Designing a small helical binder against TsaE

A protein surface that mixes greasy side chains, exposed backbone and acidic groups poses an awkward chemical problem. A binder has to cover the nonpolar parts while offering a partner to any polar group it takes away from water. Our target, the bacterial tRNA threonylcarbamoyladenosine biosynthesis protein TsaE, presents such a surface, built from loops, strands and a little helix. The binder is a 69-residue miniprotein.

Target sequence: MTTQLRHRAFVTMSEASRFPTDSGDEVLFVVESNSPRETKAWGRRLASLLRGGELIGLTGELGAGKTCFIKGLARGLRLREEDILSPTFTMIQEHHGRLGLYHIDLYRLEAPTLDDMGLREYLFSDAVAAVEWFERLQEASELETLSIRISYAGASSRRIEFRAGGSRYHALVGELRRRFS

Starting binder sequence: MTREERIEALYQRLLRLFEELKKQPGAEELVKSIRRQIEELKDPKLTKERRRRHIRIQIINIENFLKNQ

Folding the sequences together gives this model.
């Protein structure tokens, strides 16, 4: 069994997950955030449902709120949000809270693969992997991920879209929606 | 080569890359970060595997910076 997809093999697969949804995954849950505080709250809520080993891909324009969301996620993992730094020159940051967290930013990379710079080890671990600019990964559409797109909806407003690749993340987003919407 | 010797070799590679990083214009914030991370590697509570991963992460971060100069 290849190590590349071993994390997917640890998840109990349904019939739907034998054919994972690649690119263009359906938007399962959408919220509006009117402040950084609200964006962080959604990160915190998502964190309350994590068990470790999740791959979370974040997309959106520069300044849209990806790092802000991850600060909220970190708070829900019992980390200090001030320890979550904008990764201008630091591609990978490792944190240890209630769960492990790899905060990864692909902004400065041009179409990396899973095998470039050892990314596979961090994306498929027992920790949570939160990856900014996830769409830059060549394999992005082939992976089962919890995908989060953050976009501008107004001067202080953001649209946060939750998408799922695979039955595990579909169930997780469904739970998020049930508990907090 | 033993596991300990491999981890020590990675550590020495990190130190060499760090010296190169310190010579680069614009590297000041990363230098500060790496210096702190090297201090954290001195924690005797780190397992060998945690130490290896932490060292590798810092090597990756430095190499990414140097590649984009």
């Amino acid at each position: 069994m290849t190590t590349q997809l071993r994390h997917r093999a640890f998840v109990t697969m349904s019939e739907a997950s034998r054919f994972p949804t690649d690119s263009g995954d359906e938007v399962l849950f959408v919220v509006e955030s009117n402040s950084p505080r609200e964006t962080k709250a959604w990160g915190r809520r998502l964190a309350s449902l994590l068990r470790g080993g999740e791959l979370i891909g974040l997309t959106g324009e520069l300044g849209a709120g990806k790092t802000c969301f991850i600060k909220g996620l970190a708070r829900g993992l019992r980390l200090r949000e001030e320890d979550i730094l904008s990764p201008t020159f630091t591609m990978i940051q490792e944190h240890h809270g209630r769960l492990g967290l790899y905060h990864i930013d692909l902004y400065r990379l041009e179409a990396p693969t899973l095998d470039d710079m050892g990314l596979r080890e961090y994306l498929f671990s027992d920790a949570v992997a939160a990856v900014e600019w996830f769409e830059r990964l060549q394999e992005a559409s082939e992976l089962e991920t919890l995908s989060i797109r953050i976009s501008y909806a107004g001067a202080s407003s953001r649209r946060i879209e939750f998408r799922a690749g695979g039955s595990r993340y579909h169930a997780l987003v469904g739970e998020l929606r049930r508990r907090f919407s | 080569m033993t596991r300990e010797e491999r981890i020590e070799a990675l550590y020495q590679r990190l130190l060499r890359l760090f010296e190169e990083l310190k010579k680069q214009p614009g590297a000041e914030e990363l230098v500060k970060s790496i210096r702190r991370q090297i201090e954290e590697l001195k924690d005797p509570k780190l397992t060998k595997e945690r130490r290896r991963r932490h060292i590798r992460i810092q090597i990756i971060n430095i190499e990414n910076f140097l590649k984009n100069q």

All structures and effects described here come from computation, and none from experiment. Each round makes one or more swaps in the parent sequence, meaning the best design so far, and is judged against it. Swaps are always in the binder, and the target residues we meet are all numbered 85 or higher.

Round 1 combines R56I and I57V in the binder's third helix. Arg56 forms a salt bridge with the target's Glu121, while Ile57 rests against Ile92, Glu94, Tyr102 and Tyr122. The pair is expected to weaken binding greatly. The variant finds no reliable placement on the target, so there are no new contacts to read. Isoleucine cannot form a salt bridge and valine fills less space than isoleucine, and either loss could be responsible. The parent sequence stays.

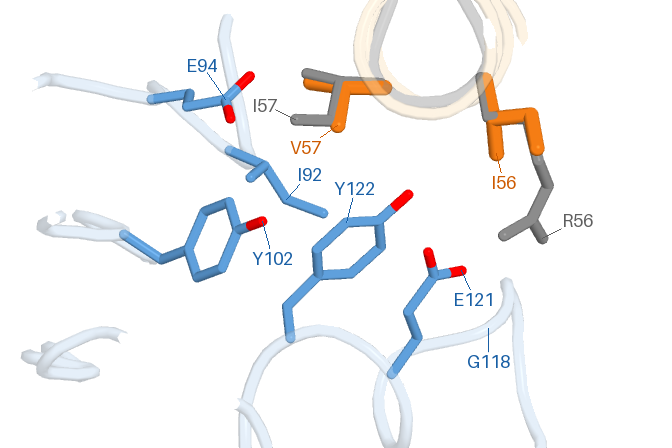
R56I and I57V, laid onto the earlier design's pose near Ile92, Tyr102, Glu121 and Tyr122, with old side chains in gray, new ones in orange and target residues in blue. Only one of the repeated predictions is pictured each time, with dashes for its possible hydrogen bonds; only those that persist from model to model count as bonds in the text.

Round 2 makes E29N and S33Y in the second helix. Glu29 has no lasting contact with the target, and Ser33 only grazes Thr90. These swaps leave the binder's predicted hold tighter, and both are carried forward. Asn29 makes no lasting contact in this model, but Tyr33 lies against the target's Leu85 and Thr90. A large ring can reach loop surface that serine leaves uncovered, which is the likeliest explanation, although neither swap is tested alone.

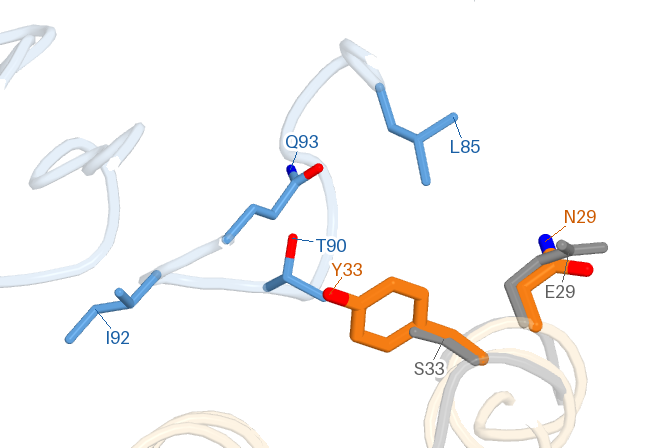
S33Y and E29N, with the target's Leu85, Thr90, Ile92 and Gln93.

Round 3 pairs R56K with N64V. Arg56 supplies the salt bridge to Glu121, and Asn64 sits in light contact with the target's Met91, Arg108, Leu109 and Met117. The computed effect is favorable, and both swaps join the parent sequence. Lys56 keeps the salt bridge, and Val64 settles against the residues that asparagine only brushed. Elsewhere, the binder's Ile60 gains contact with Tyr122 and its Asn68 hydrogen-bonds to the backbone of Arg108. A patch rich in methionine and leucine plausibly suits valine better than a polar amide, though lysine may share the credit.

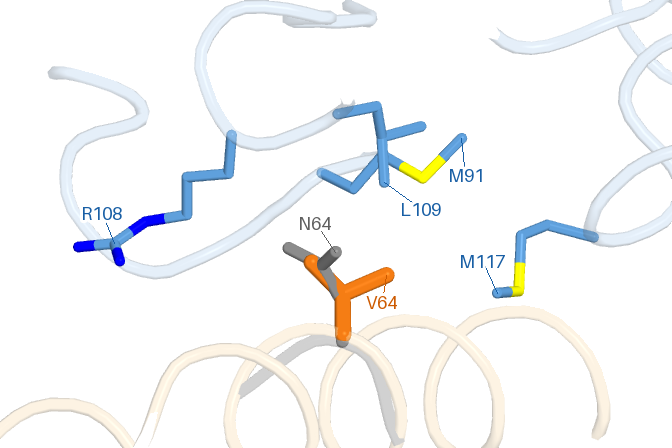
N64V, with the target's Met91, Arg108, Leu109 and Met117.

Round 4 tries R36Y and R53H. Arg36 skims the target's Leu85, and Arg53 now only skims Tyr102, Glu121 and Tyr122. For this variant, predicted binding deteriorates, and the swaps are dropped. Tyr36 has no stable contact. His53, however, hydrogen-bonds to Tyr102 and Glu121 and lies against both target tyrosines. The binder's Arg50 gains a salt bridge to Glu94, while Arg52 loses its own to Glu121. Removing positive charge near an acidic surface may cost more than the new contacts return, but the contacts alone do not settle it.

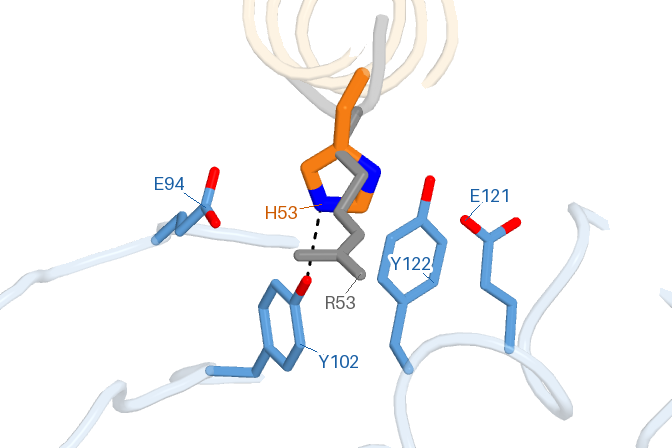
R53H, with the target's Glu94, Tyr102, Glu121 and Tyr122.

Round 5 moves to the end of the third helix with K67I and N68W. Lys67 has no regular partner on the target, and Asn68 hydrogen-bonds to the backbone of Arg108. Carrying these swaps, the design is predicted to be a weaker binder than the parent sequence, which is retained. Ile67 finds no partner either, and Trp68 only brushes Arg108. The variant seems to trade polar side chains for greasy ones that have little to bury themselves against.

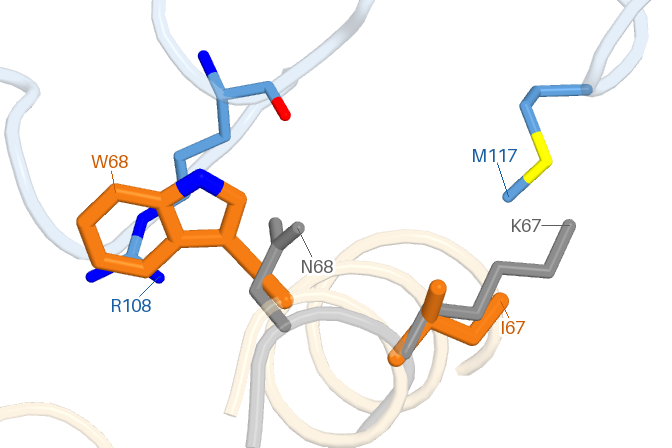
N68W and K67I, with the target's Arg108 and Met117.

Round 6 combines N61L and K67W. Asn61 rests on the target's Thr90 and hydrogen-bonds to the backbone of Met91 and Ile92, whereas Lys67 makes no steady contact. The swaps are expected to weaken binding severely and are discarded. No convincing bound arrangement emerges. Leucine is about the size of asparagine but cannot hydrogen-bond through its side chain, so it would leave the target's backbone covered and unpartnered. Trp67 may also contribute.

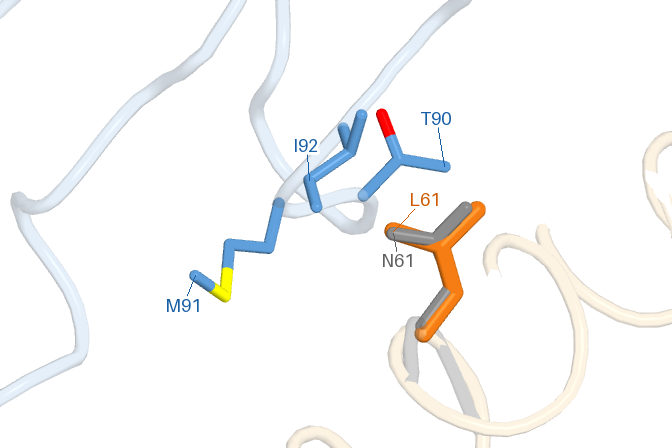
N61L, laid onto the earlier design's pose beside the target's Thr90, Met91 and Ile92.

Round 7 makes N61K alone, replacing the same amide that meets the backbone of Met91 and Ile92. This leaves the modelled hold far looser, and the parent sequence stands. Again the binder has no dependable position on the target, and this time a single swap accounts for it. Asparagine can both donate and accept hydrogen bonds at short reach, which suits the NH and carbonyl groups of a backbone. Lysine is long, charged and only a donor, and probably cannot reproduce that fit.

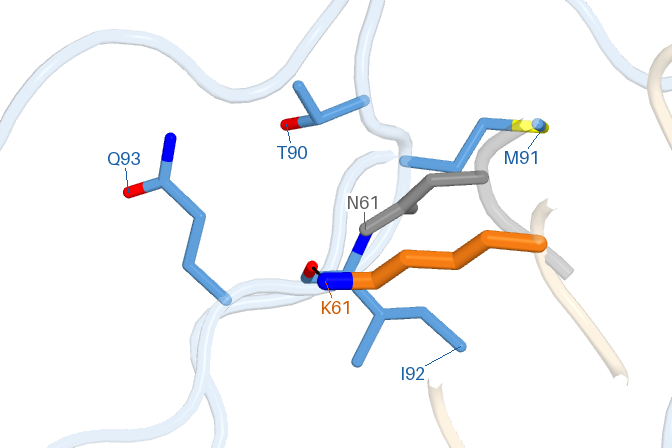
N61K, with the target's Thr90, Met91, Ile92 and Gln93.

Round 8 pairs I57V with N61D. Ile57 contacts the target's Ile92, Glu94, Tyr102 and Tyr122, and Asn61 contacts Thr90 and the adjoining backbone. The computed effect is strongly unfavorable, so neither swap is kept. The model cannot place this variant with confidence. Aspartate has nearly the shape of asparagine, but it lacks the donor group and brings a charge that is costly to bury. Valine may loosen the packing as well, and we cannot divide the blame.

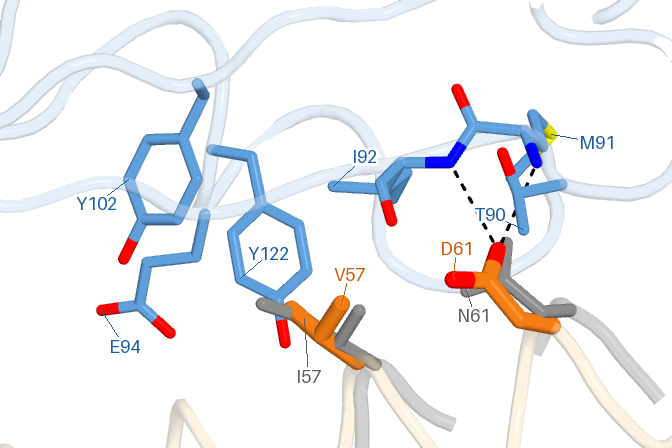
N61D and I57V, with the target's Thr90, Met91, Ile92, Glu94, Tyr102 and Tyr122.

Round 9 makes I57E alone, changing the side chain that sits among Ile92, Glu94 and the target tyrosines. Predicted binding deteriorates sharply, and the swap is rejected. Glu57 still touches Ile92 and Tyr122 and makes hydrogen bonds involving backbone with Glu94 and Tyr122, but it loses Tyr102 and puts a negative charge close to that of Glu94. The binder's Arg53 gains contact with Tyr122 and Lys56 bonds to the backbone of Gly118, while Arg50 stops packing against His96. Repulsion and the burial of a carboxylate probably outweigh the added hydrogen bonds.

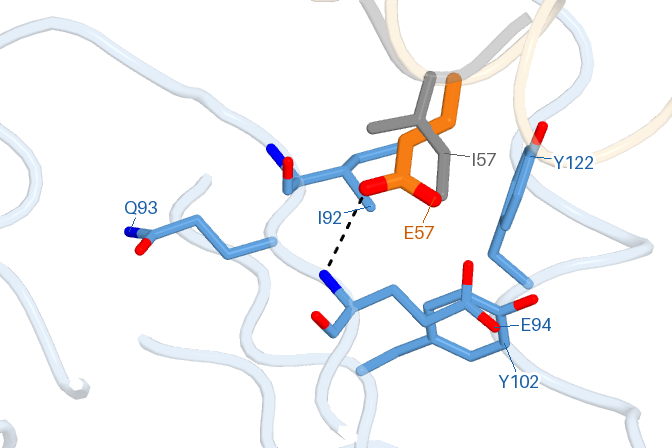
I57E, with the target's Ile92, Glu94, Tyr102 and Tyr122.

Round 10 tests I55T. Ile55 lies in the third helix and has no lasting contact with the target. Carrying threonine, the design is predicted to be a stronger binder, and it becomes the parent sequence. Thr55 has no lasting contact either, but its neighbors change. Arg53 gains a backbone hydrogen bond with Tyr122 and Lys56 leans on that tyrosine, while Ile60 loses touch with it and Asn68 gives up its bond to Arg108. A small shift in how the helix sits could be the cause, though this exchange of contacts does not clearly explain the gain.

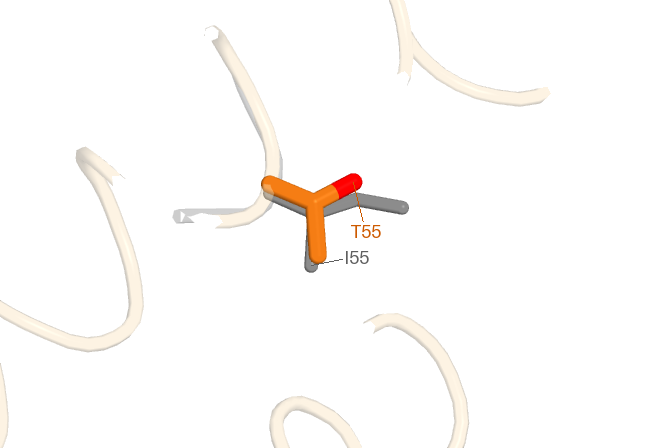
I55T, with no target residue near enough to be drawn.

Round 11 makes H54K. His54 hydrogen-bonds to the target's Glu94. The swap is expected to weaken binding and is not kept. Lys54 only grazes Glu94, although one might have expected a salt bridge. Histidine's compact ring apparently presents its donor in the right place, whereas the longer, more flexible lysine does not settle there.

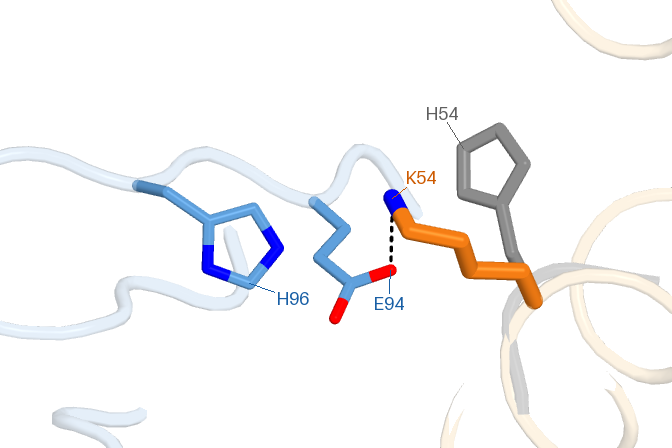
H54K, with the target's Glu94 and His96.

Round 12 combines H54K with K67A, replacing the histidine bonded to Glu94 and a lysine with no steady target contact. The pair leaves the predicted hold looser than that of the parent sequence, which remains in place. Lys54 again scarcely meets Glu94, Ala67 has no partner, and the binder's Arg50 no longer lies against His96. Since H54K is unfavorable alone in the models, it is probably the main cause.

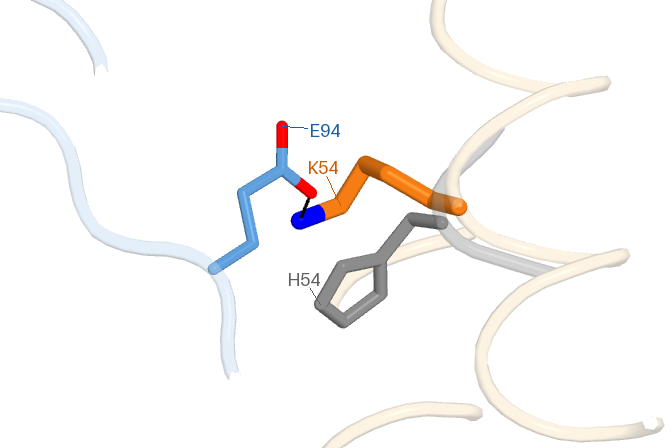
H54K, with the target's Glu94.

Round 13 tries R53M and N61G. Arg53 has a backbone hydrogen bond with Tyr122, and Asn61 has its contacts with Thr90, Met91 and Ile92. The computed effect is highly unfavorable, and both swaps are set aside. Met53 keeps the backbone bond and adds packing against Glu121 and Tyr122, but Gly61 merely brushes Phe89 and Thr90. The binder's Leu30, Tyr33 and Ile60 also lose contact with Phe89, Leu85 and Ile92, respectively. This spreading loss suggests that Asn61 helps position the surrounding interface, although glycine's poor fit in helices and the lost arginine could matter too.

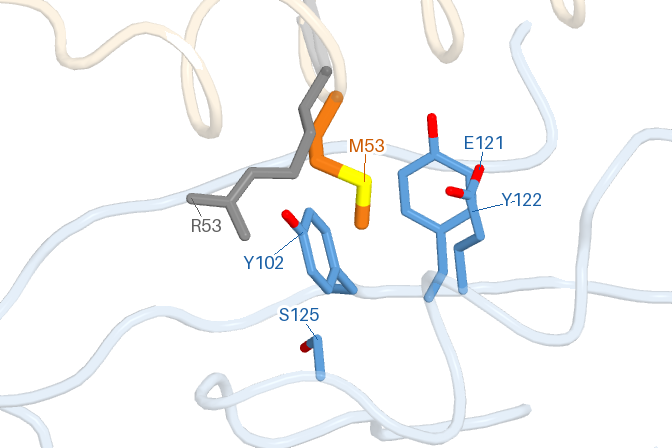
R53M, with the target's Tyr102, Glu121, Tyr122 and Ser125.

Round 14 makes Y33F and V64L. Tyr33 now covers the target's Leu85, Phe89 and Thr90, and Val64 sits against Met91 and Leu109. For this variant, predicted binding deteriorates, so the parent sequence is unchanged. Phe33 keeps Phe89 and Thr90 but loses Leu85, while Leu64 has the same partners as valine. The tyrosine hydroxyl may provide useful reach, or leucine may fit less neatly.

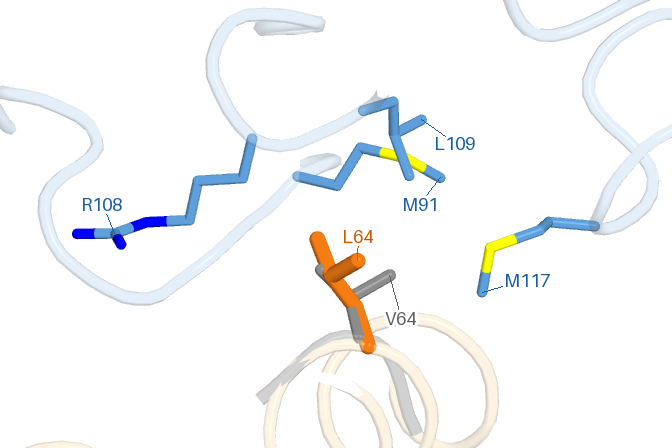
V64L, with the target's Met91, Arg108, Leu109 and Met117.

Round 15 combines R53L and N61R. The old residues make the backbone hydrogen bonds with Tyr122 and with Met91 and Ile92, respectively. Carrying these swaps, the design is predicted to be a far weaker binder, and it is abandoned. No trustworthy complex results. Arginine is probably too long for the place asparagine occupies and, like lysine, offers no acceptor. The effect of Leu53 cannot be separated out.

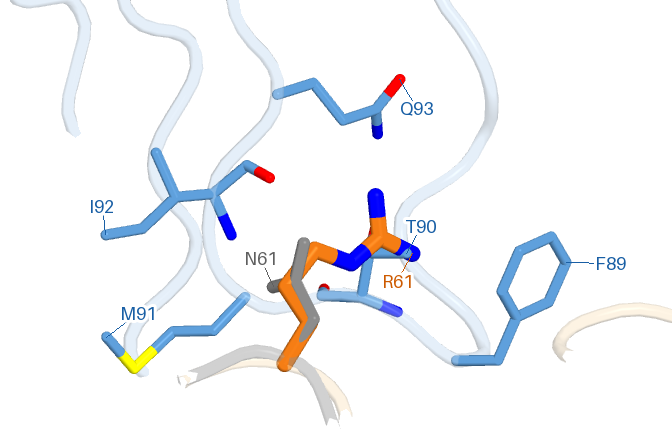
N61R, laid onto the earlier design's pose near the target's Phe89, Thr90, Met91 and Ile92.

Round 16 tests K32A in the second helix, where Lys32 has no regular contact with the target. The swap is expected to leave binding about as it is, and it is not adopted. Ala32 also stays clear of the target. The binder's Asn68 regains its hydrogen bond to the Arg108 backbone without evident benefit, which suggests that this bond matters little.

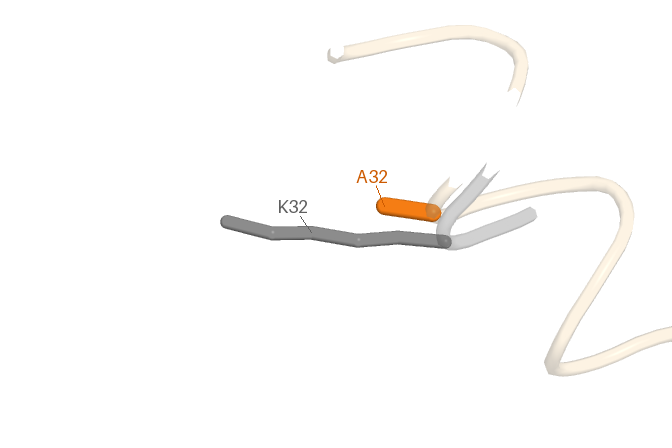
K32A, with no target residue within drawing distance.

Round 17 makes M1P at the binder's N terminus and E40K in the second helix. Neither old residue has a lasting target contact. The swaps leave the modelled hold essentially as it was, and the parent sequence is kept. Pro1 and Lys40 also remain off the interface, which is presumably why even a charge reversal makes so little difference.

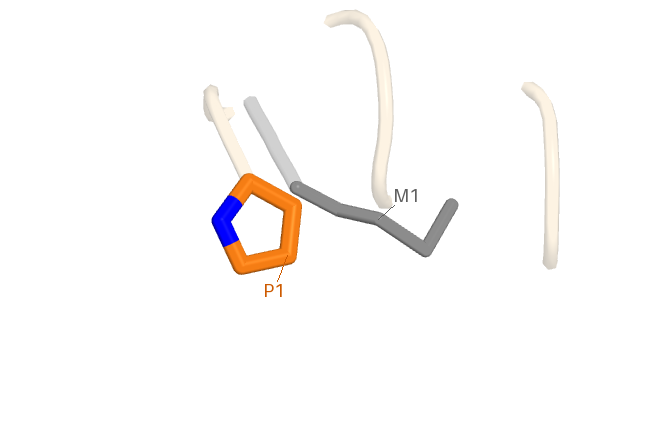
M1P, with no target residue close enough to be shown.

The best design overall is the one from round 10, carrying E29N, S33Y, I55T, R56K and N64V. It is predicted to bind far better than the starting design, and its interface is modelled with confidence. In this model Asn29 joins Leu30 and Tyr33 against the target's Phe89.

Final binder sequence: MTREERIEALYQRLLRLFEELKKQPGAENLVKYIRRQIEELKDPKLTKERRRRHTKIQIINIEVFLKNQ

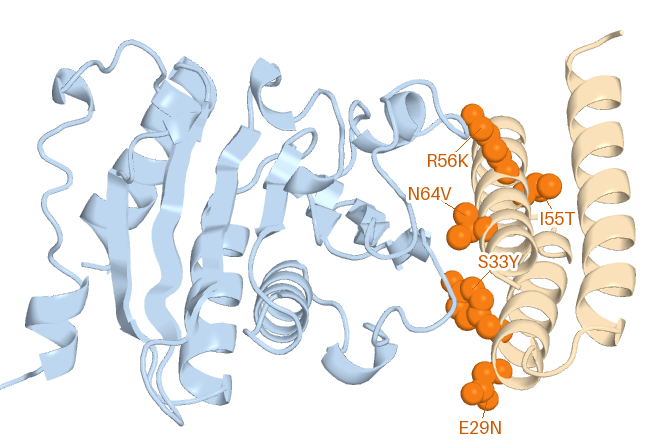
The whole final complex, with the target in pale blue, the binder in pale orange and the side chains that differ from the start as orange spheres.

What the predictions favor for this target is a helix that combines nonpolar packing with well-placed hydrogen bonds. At binder position 61 they favor asparagine, facing the backbone of the target's Met91 and Ile92. Every variant that replaces it fares far worse, although only lysine is tested alone. At 57 they favor isoleucine among Ile92, Tyr102 and Tyr122. The binder's Ile60 and Val64 extend the nonpolar face over Met91, Leu109 and Met117, and Tyr33 covers the loop containing Leu85, Phe89 and Thr90.

Around that core, the models favor histidine over lysine at 54 for the target's Glu94, and threonine over isoleucine at 55 for reasons that remain unclear. The best design also keeps Arg52 and Lys56 paired with Glu121, Arg50 against His96 and Arg53 beside Tyr122. The predictions argue against disturbing Asn61, placing an acid at 57 next to Glu94, and putting bulky greasy residues at 67 and 68 together, where they find little to cover.